The binder covers a patch of a Spirochaetota thiamine pyrophosphokinase where strands carrying basic and hydrophobic side chains lie beside a short helix and several loops. Every structure and binding outcome here is a computer prediction, with nothing measured.

Target sequence: MSHALIITGGGAPNALEDLHLEAYRFIIAADSGIEFAERHGLFADIWVGDFDSAKTRPERVGEVIRKDHDVKLESDTELALMIGRKRGMETYTLIGGGGYRMDHLLQTYSLFGRYGLPLAWHTKYESLYSVHRKRRFITSAGRTLSFLPAFSVGRSVVNASELVWPLTDYLLTAESISLSNRTASEVLEVSVEGDPIFLCFPVADTGS

Starting design, a 71-residue minibinder: RLSPDKARKFNDDLNEDLHRGDVTINEAIFMMMELRKAAGVDDPNDPDGPELNYIRDAEGEPVDLRARLRR

Co-folded model of the target and the binder:
């Protein structure tokens, strides 16, 4: 098993059809992430959380790993990543992670240097996709996106031409983020030299 | 829905990226799943959707996408 879906509490996306949930075969739920899994008919192979809740349904999960040590060193997300790595996870998709709380988002972001970048990170408000060297996206023209460093001290040279404002050998750092670009085609190819990046696609909103 | 010609070009380009080492196999699998949905390959209401090639490894052999995701 090489790819995990990691579902953590808070800020889960509302629109599910683009998430391909039926494709995942190794699912780790952290804390209240089990509620998302149950709501969407997903079988969590591993659930990590506190057993202070009396209403857990064992038949809807495989293995339960209780935090039986009062050491407040890891978030539930970090613990899920640690377990996934120990179980042979090579890549992962992350769902949730605090929604609008900056401290939770920054804490989750801080994990990526140690545990690797997710292939996708889906929240209520956006989806982020990592690009290490090259990635192709299926989209629609006029879709808003931003280009972000995946690490706070990263340097990346980015090329992407299927944009309203094309990026040509664009130096991407924390001091030179490219916000609110727009796709110009149904397909977008992104090439990266140097450190990996995230592409951030806000959840589509018909009101904007 | 993505046109059949664009879907086939995307598939060919993805295999070239994989062959050159510009993407990993797991990255390619996820891009392919997005492509198949966008092209309507598994749509029971459109059985005449485009046929897409499988992703191919460095030896040119098809990669079984469902087996790679299952474990």
């Amino acid at each position: 098993m090489s790819h995990a879906l990691i579902i953590t509490g808070g800020g889960a996306p509302n629109a599910l059809e683009d998430l391909h949930l039926e494709a995942y075969r190794f699912i780790i739920a952290a804390d209240s992430g089990i509620e998302f899994a149950e709501r969407h008919g997903l079988f969590a192979d591993i659930w990590v959380g506190d057993f202070d809740s009396a209403k857990t349904r064992p038949e809807r999960v495989g293995e339960v790993i209780r935090k039986d040590h009062d050491v407040k060193l890891e978030s539930d997300t970090e613990l899920a990543l640690m377990i996934g790595r120990k179980r042979g996870m090579e890549t992962y998709t992350l769902i949730g992670g605090g929604g609008y709380r900056m401290d939770h988002l920054l804490q989750t972001y801080s994990l990526f240097g140690r545990y690797g970048l997710p292939l996708a990170w889906h929240t209520k408000y956006e989806s982020l996709y990592s690009v290490h060297r090259k990635r192709r996206f299926i989209t629609s023209a006029g879709r808003t996106l931003s280009f972000l460093p995946a690490f706070s001290v990263g340097r990346s040279v980015v090329n992407a031409s299927e944009l309203v404002w094309p990026l040509t050998d664009y130096l991407l750092t924390a001091e030179s983020i490219s916000l609110s670009n727009r796709t110009a085609s149904e397909v977008l190819e992104v090439s990266v030299e140097g450190d990996p990046i995230f592409l951030c696609f806000p959840v589509a909103d018909t009101g904007s | 829905r993505l046109s059949p010609d664009k879907a086939r070009k995307f598939n060919d380009d993805l295999n070239e990226d994989l062959h050159r080492g510009d993407v990993t196999i797991n990255e390619a699998i996820f891009m392919m799943m997005e492509l198949r949905k966008a092209a309507g390959v598994d749509d029971p209401n459109d059985p005449d959707g485009p046929e897409l090639n499988y992703i191919r490894d460095a030896e040119g052999e098809p990669v079984d996408l469902r087996a790679r995701l299952r474990r």

The binder's first helix lies along target K134, R136 and I138, while its second reaches across to target H3, H20 and Y24. Each variant carries swaps in the binder and is compared with the best design so far, initially the starting design.

E34D/L35E has a strongly unfavorable predicted effect on binding. In the second helix, binder L35 packs against target I138, and binder E34 grazes target D18, H20 and I138. The variant has no reliable pose. Putting a carboxylate against isoleucine in place of leucine is a plausible cost, though the shorter acid at 34 may contribute.

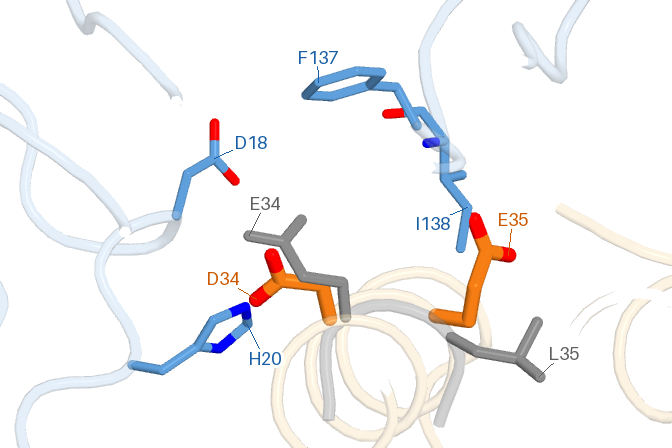
E34D/L35E overlaid on the earlier pose near target D18, H20, F137 and I138, with old side chains gray, new ones orange and target residues blue. In every panel, a dashed line is a polar contact in that particular model; the description keeps to bonds found in a majority of the models.

Compared with the best design so far, the binder carrying L2R/E34D shows a large loss of predicted affinity. Binder L2, in the opening loop, rests on target E186. Arginine could in principle pair with that acid, but no dependable complex emerges. E34D is again present, and aspartate's poor fit in helices makes it a suspect.

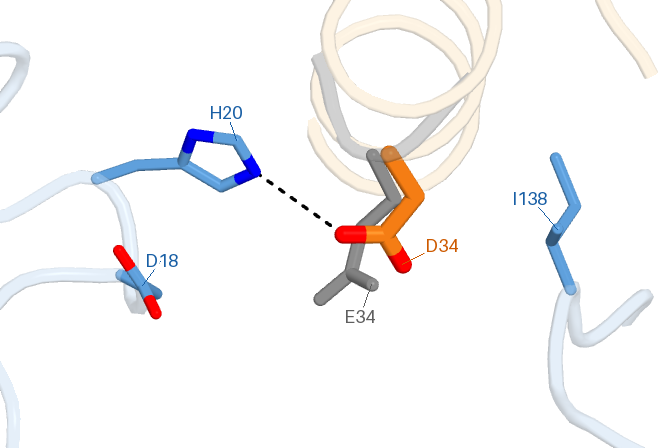
E34D with target D18, H20 and I138.

The L14M/R20I variant is predicted to bind much worse. In the first helix, binder L14 only brushes target R136, and binder R20 sits near the like-charged target K134. Removing that repulsion might seem helpful, yet the placement becomes uncertain. The contacts do not explain this result.

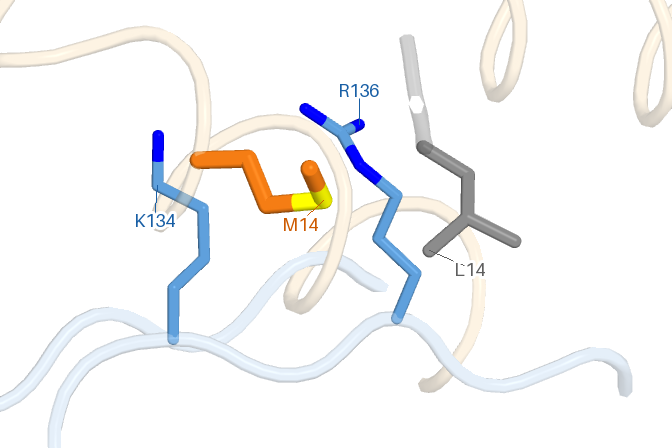
L14M overlaid on the earlier pose beside target K134 and R136.

M33F/A38D is expected to strongly disfavor complex formation. In the second helix, binder M33 lightly touches target H20, and binder A38 sits against target I138. With no trustworthy new pose, the cause can only be inferred: aspartate brings charge to a hydrophobic contact, and a rigid ring at 33 may be hard to fit.

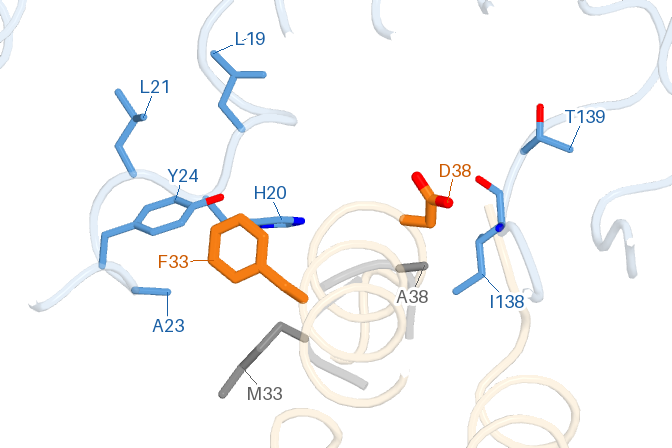
M33F/A38D overlaid on the earlier pose near target H20, A23, Y24 and I138.

For F10M/E34A, the predicted effect on binding is unfavorable. Binder F10, in the first helix, packs against target R136, I138 and V187. Methionine keeps I138 and V187 but loses R136, as does binder M31. Alanine at 34 still grazes target H20 and I138 but no longer D18. A flat ring probably covers the arginine better than a flexible chain, although the paired swap prevents a firm attribution.

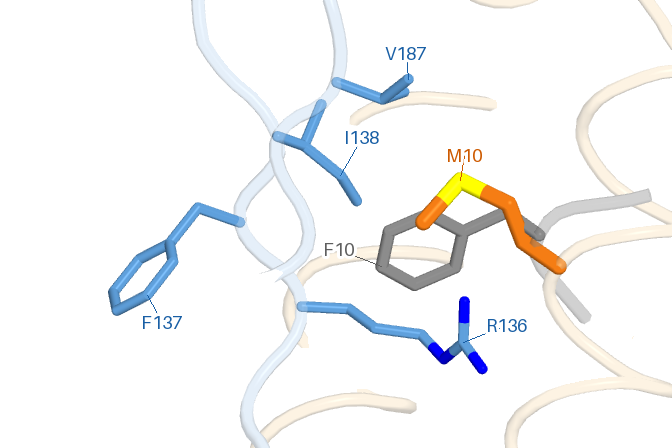
F10M with target R136, F137, I138 and V187.

Against the best design so far, D22N/K37P brings a steep drop in modelled affinity. Binder D22, in the loop between the helices, forms salt bridges with target R133 and K134. Binder K37, in the second helix, pairs with target D18, hydrogen-bonds to the backbone of target E17 and lies against target H20. The variant finds no convincing pose, perhaps because asparagine lacks the charge and proline disrupts the helix.

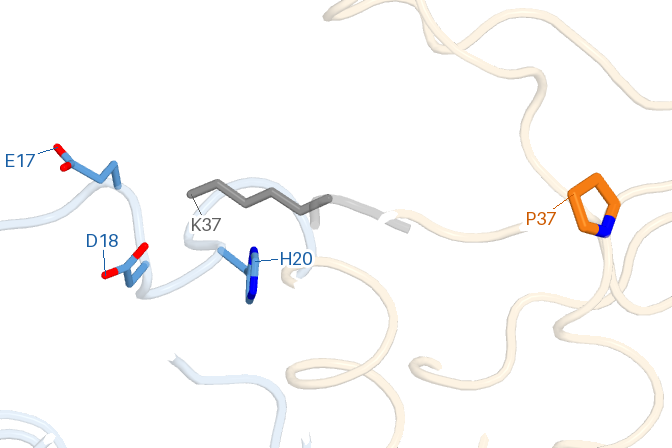
K37P overlaid on the earlier pose near target E17, D18 and H20.

The D13F/E27W variant binds far worse in the prediction. Binder D13, in the first helix, lies against target R136 and forms a salt bridge with it, while binder E27, in the second, skims target L119 and H132. The new complex cannot be placed reliably. Phenylalanine cannot replace the charge pairing, and tryptophan may crowd its site.

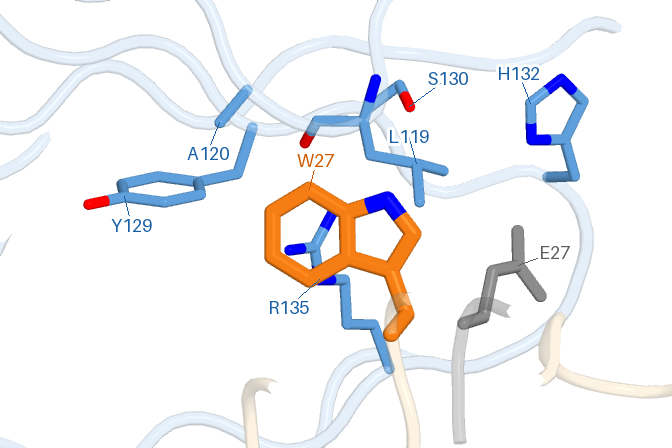
E27W overlaid on the earlier pose near target L119, Y129, H132 and R135.

L2G/M31E likely works heavily against complex formation. Glycine removes the side chain that rests on target E186. Glutamate puts a charge in the second helix where binder M31 packs on target R135 and R136. An acid would seem to suit those arginines, but no credible pose results, and the contacts cannot say which swap is responsible.

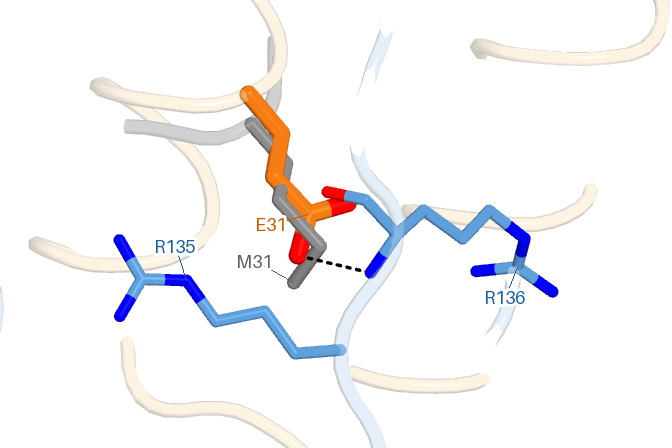
M31E with target R135 and R136.

M31E/K37R comes out as unfavorable for predicted binding. Binder E31 packs on target R135 and hydrogen-bonds to the backbone of target R136, without forming a salt bridge. Binder R37 packs on and hydrogen-bonds to target H20, but loses the lysine's links to target E17 and D18. Binder V23 leaves target K134, and binder N26 moves its hydrogen bond from target T91 to E90. An unpaired charge at 31 may cost more than its hydrogen bond returns.

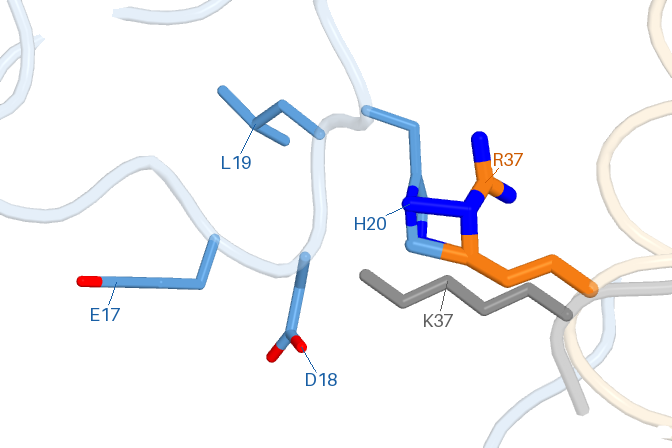
K37R with target E17, D18, L19 and H20.

Relative to the best design so far, the binder with L2Y/D17S loses a great deal of predicted affinity. Binder D17, in the first helix, forms salt bridges with target K134 and R136, which short, neutral serine cannot do. That is a reasonable explanation, but the pose is unreliable, and tyrosine replacing the leucine beside target E186 may also matter.

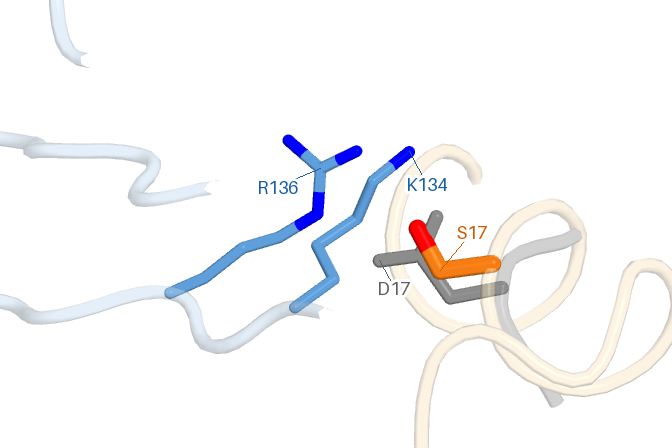
D17S overlaid on the earlier pose beside target K134 and R136.

The D22Q/F30N variant is computed to bind much more weakly. Glutamine removes the charge facing target R133 and K134. Asparagine replaces binder F30, a second-helix ring nestled against target H3, Y24 and L119, with a small polar group. Either loss could account for the lack of a dependable pose.

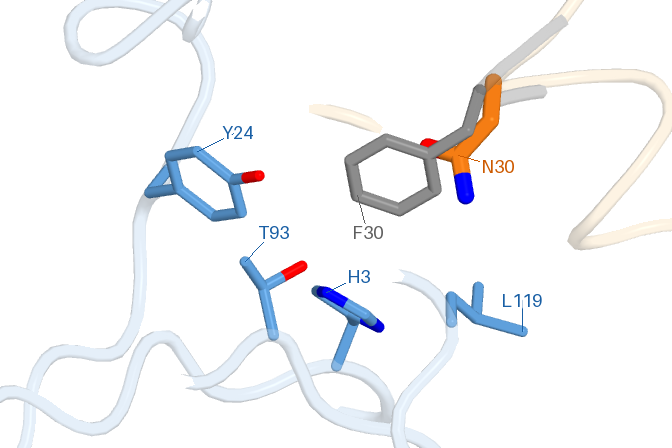
F30N overlaid on the earlier pose near target H3, Y24, T93 and L119.

F10Y/D22E is predicted to hinder complex formation severely. Both swaps are conservative, yet no placement is convincing. Tyrosine adds a hydroxyl near hydrophobic target I138 and V187, and glutamate carries the charge farther out toward target R133 and K134. At least one site may demand a precise fit.

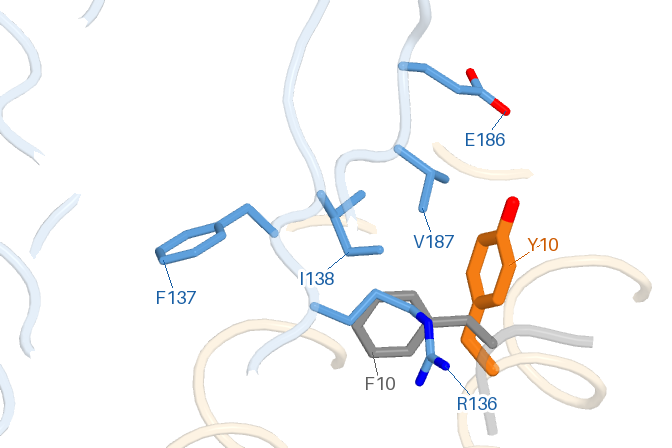
F10Y with target R136, F137, I138, E186 and V187.

K37A/R68Y has a favorable predicted effect on binding. Alanine at 37 gives up the links to target E17 and D18 but stays against target H20. In the binder's tail, R68 grazes target S2, whereas Y68 grazes target R25. The backbones of binder R66 and R70 gain hydrogen bonds to target R25 and the A23 backbone respectively, and binder R70 loses its like-charge encounter with R25. Binder N26 switches its hydrogen bond from target T91 to E90. A less positive tail may settle more easily beside R25, though neither swap is isolated. Both are carried forward in the new best design so far.

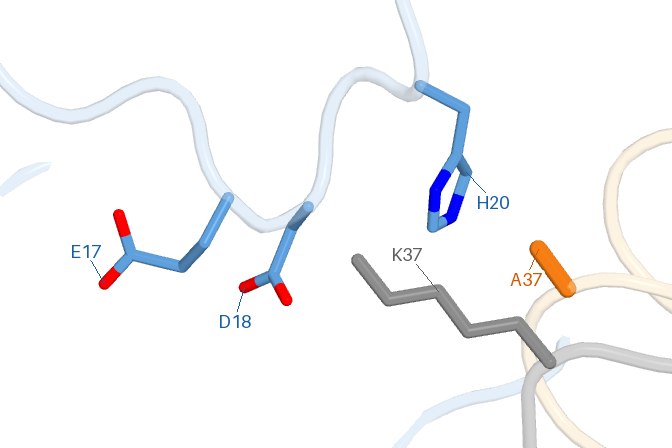
K37A with target E17, D18 and H20.

In comparison with this updated design, L14E/F30M shows a large fall in expected affinity. Binder F30 now packs against target R135 as well as H3, Y24 and L119, and methionine may not fill that space as a ring does. Glutamate at 14, near target R136, could also disturb the binder's own packing. No reliable pose is available to distinguish these ideas.

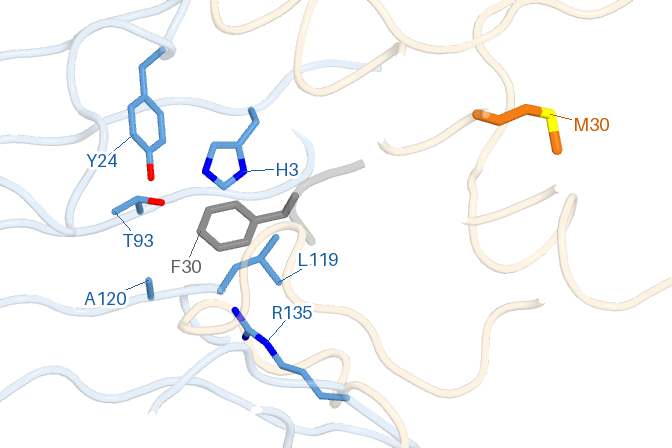
F30M overlaid on the earlier pose near target H3, Y24, L119 and R135.

The M31Q/P62V variant is predicted to bind the target better. Binder Q31 keeps the packing on target R135 and trades packing on target R136 for a hydrogen bond to its backbone. Glutamate made the same contacts, so a neutral amide may suit the site better, but the accompanying swaps differ. Position 62, in a binder strand, has no persistent target contact as proline or valine, so any effect is presumably indirect. Binder R71 gains a salt bridge with target E22, while binder R70 loses one with target D45 and binder V23 leaves target K134. Both swaps join the best design so far.

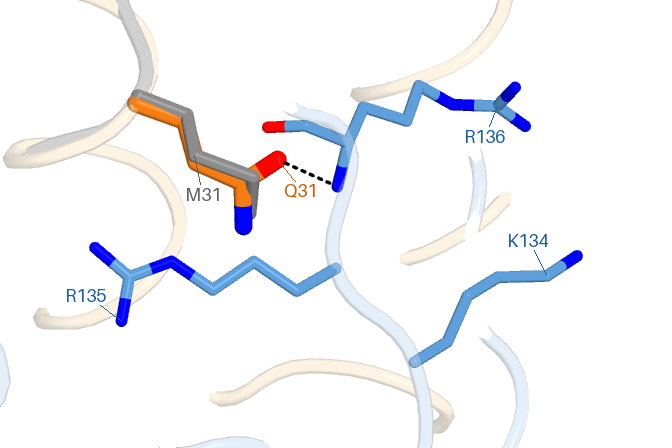
M31Q with target K134, R135 and R136.

L2Y/L35Y likely disfavors complex formation by a wide margin. Binder L2 now only brushes target E186, and tyrosine there makes no lasting contact. Binder Y35 still packs on target I138, and binder E34 gains a salt bridge with target R135. However, binder K6 and D13 lose their salt bridges with target E186 and R136, and binder F10 leaves target V187. The bulkier side chains may shift the first helix away from its partners.

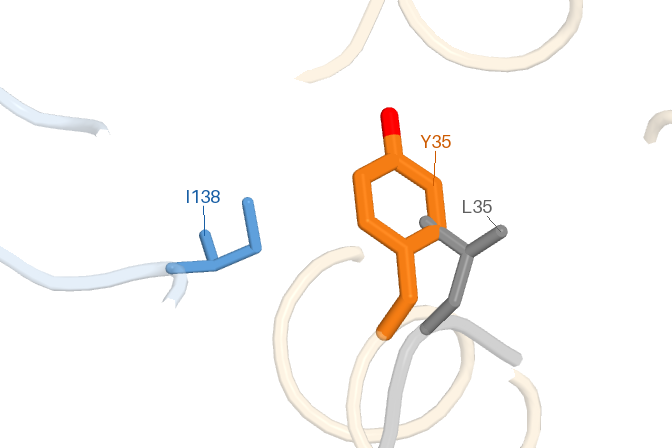
L35Y with target I138.

The best design overall carries M31Q/K37A/P62V/R68Y. It is predicted to bind far better than the starting design, with a confidently modelled interface.

Final sequence: RLSPDKARKFNDDLNEDLHRGDVTINEAIFQMMELRAAAGVDDPNDPDGPELNYIRDAEGEVVDLRAYLRR

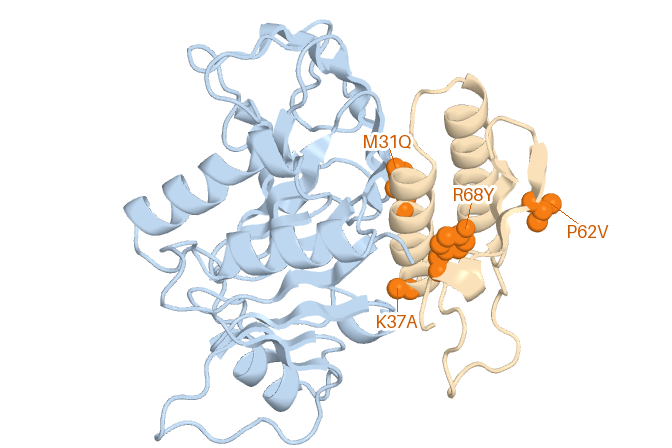
The final complex, with the target pale blue, the binder pale orange and side chains that differ from the start as orange spheres.

Because every variant pairs swaps, the preferences at individual positions remain inferences. The predictions favor acids at binder 13, 17 and 22 facing target R133, K134 and R136, and lysine at binder 6 facing target E186. They favor phenylalanine at binder 10, against target R136, I138 and V187, and at binder 30, against target H3, Y24, L119, A120 and R135. Target I138 appears best served by the modest nonpolar side chains of binder L35 and A38.

The favored design also has a neutral amide at binder 31 reaching the target R136 backbone, alanine at binder 37 against target H20, and a tail whose backbone hydrogen-bonds to target A23 and R25. The predictions argue against acids facing I138, proline in the second helix, replacing either interface phenylalanine, and neutralizing the binder's acidic cluster or lengthening its D22.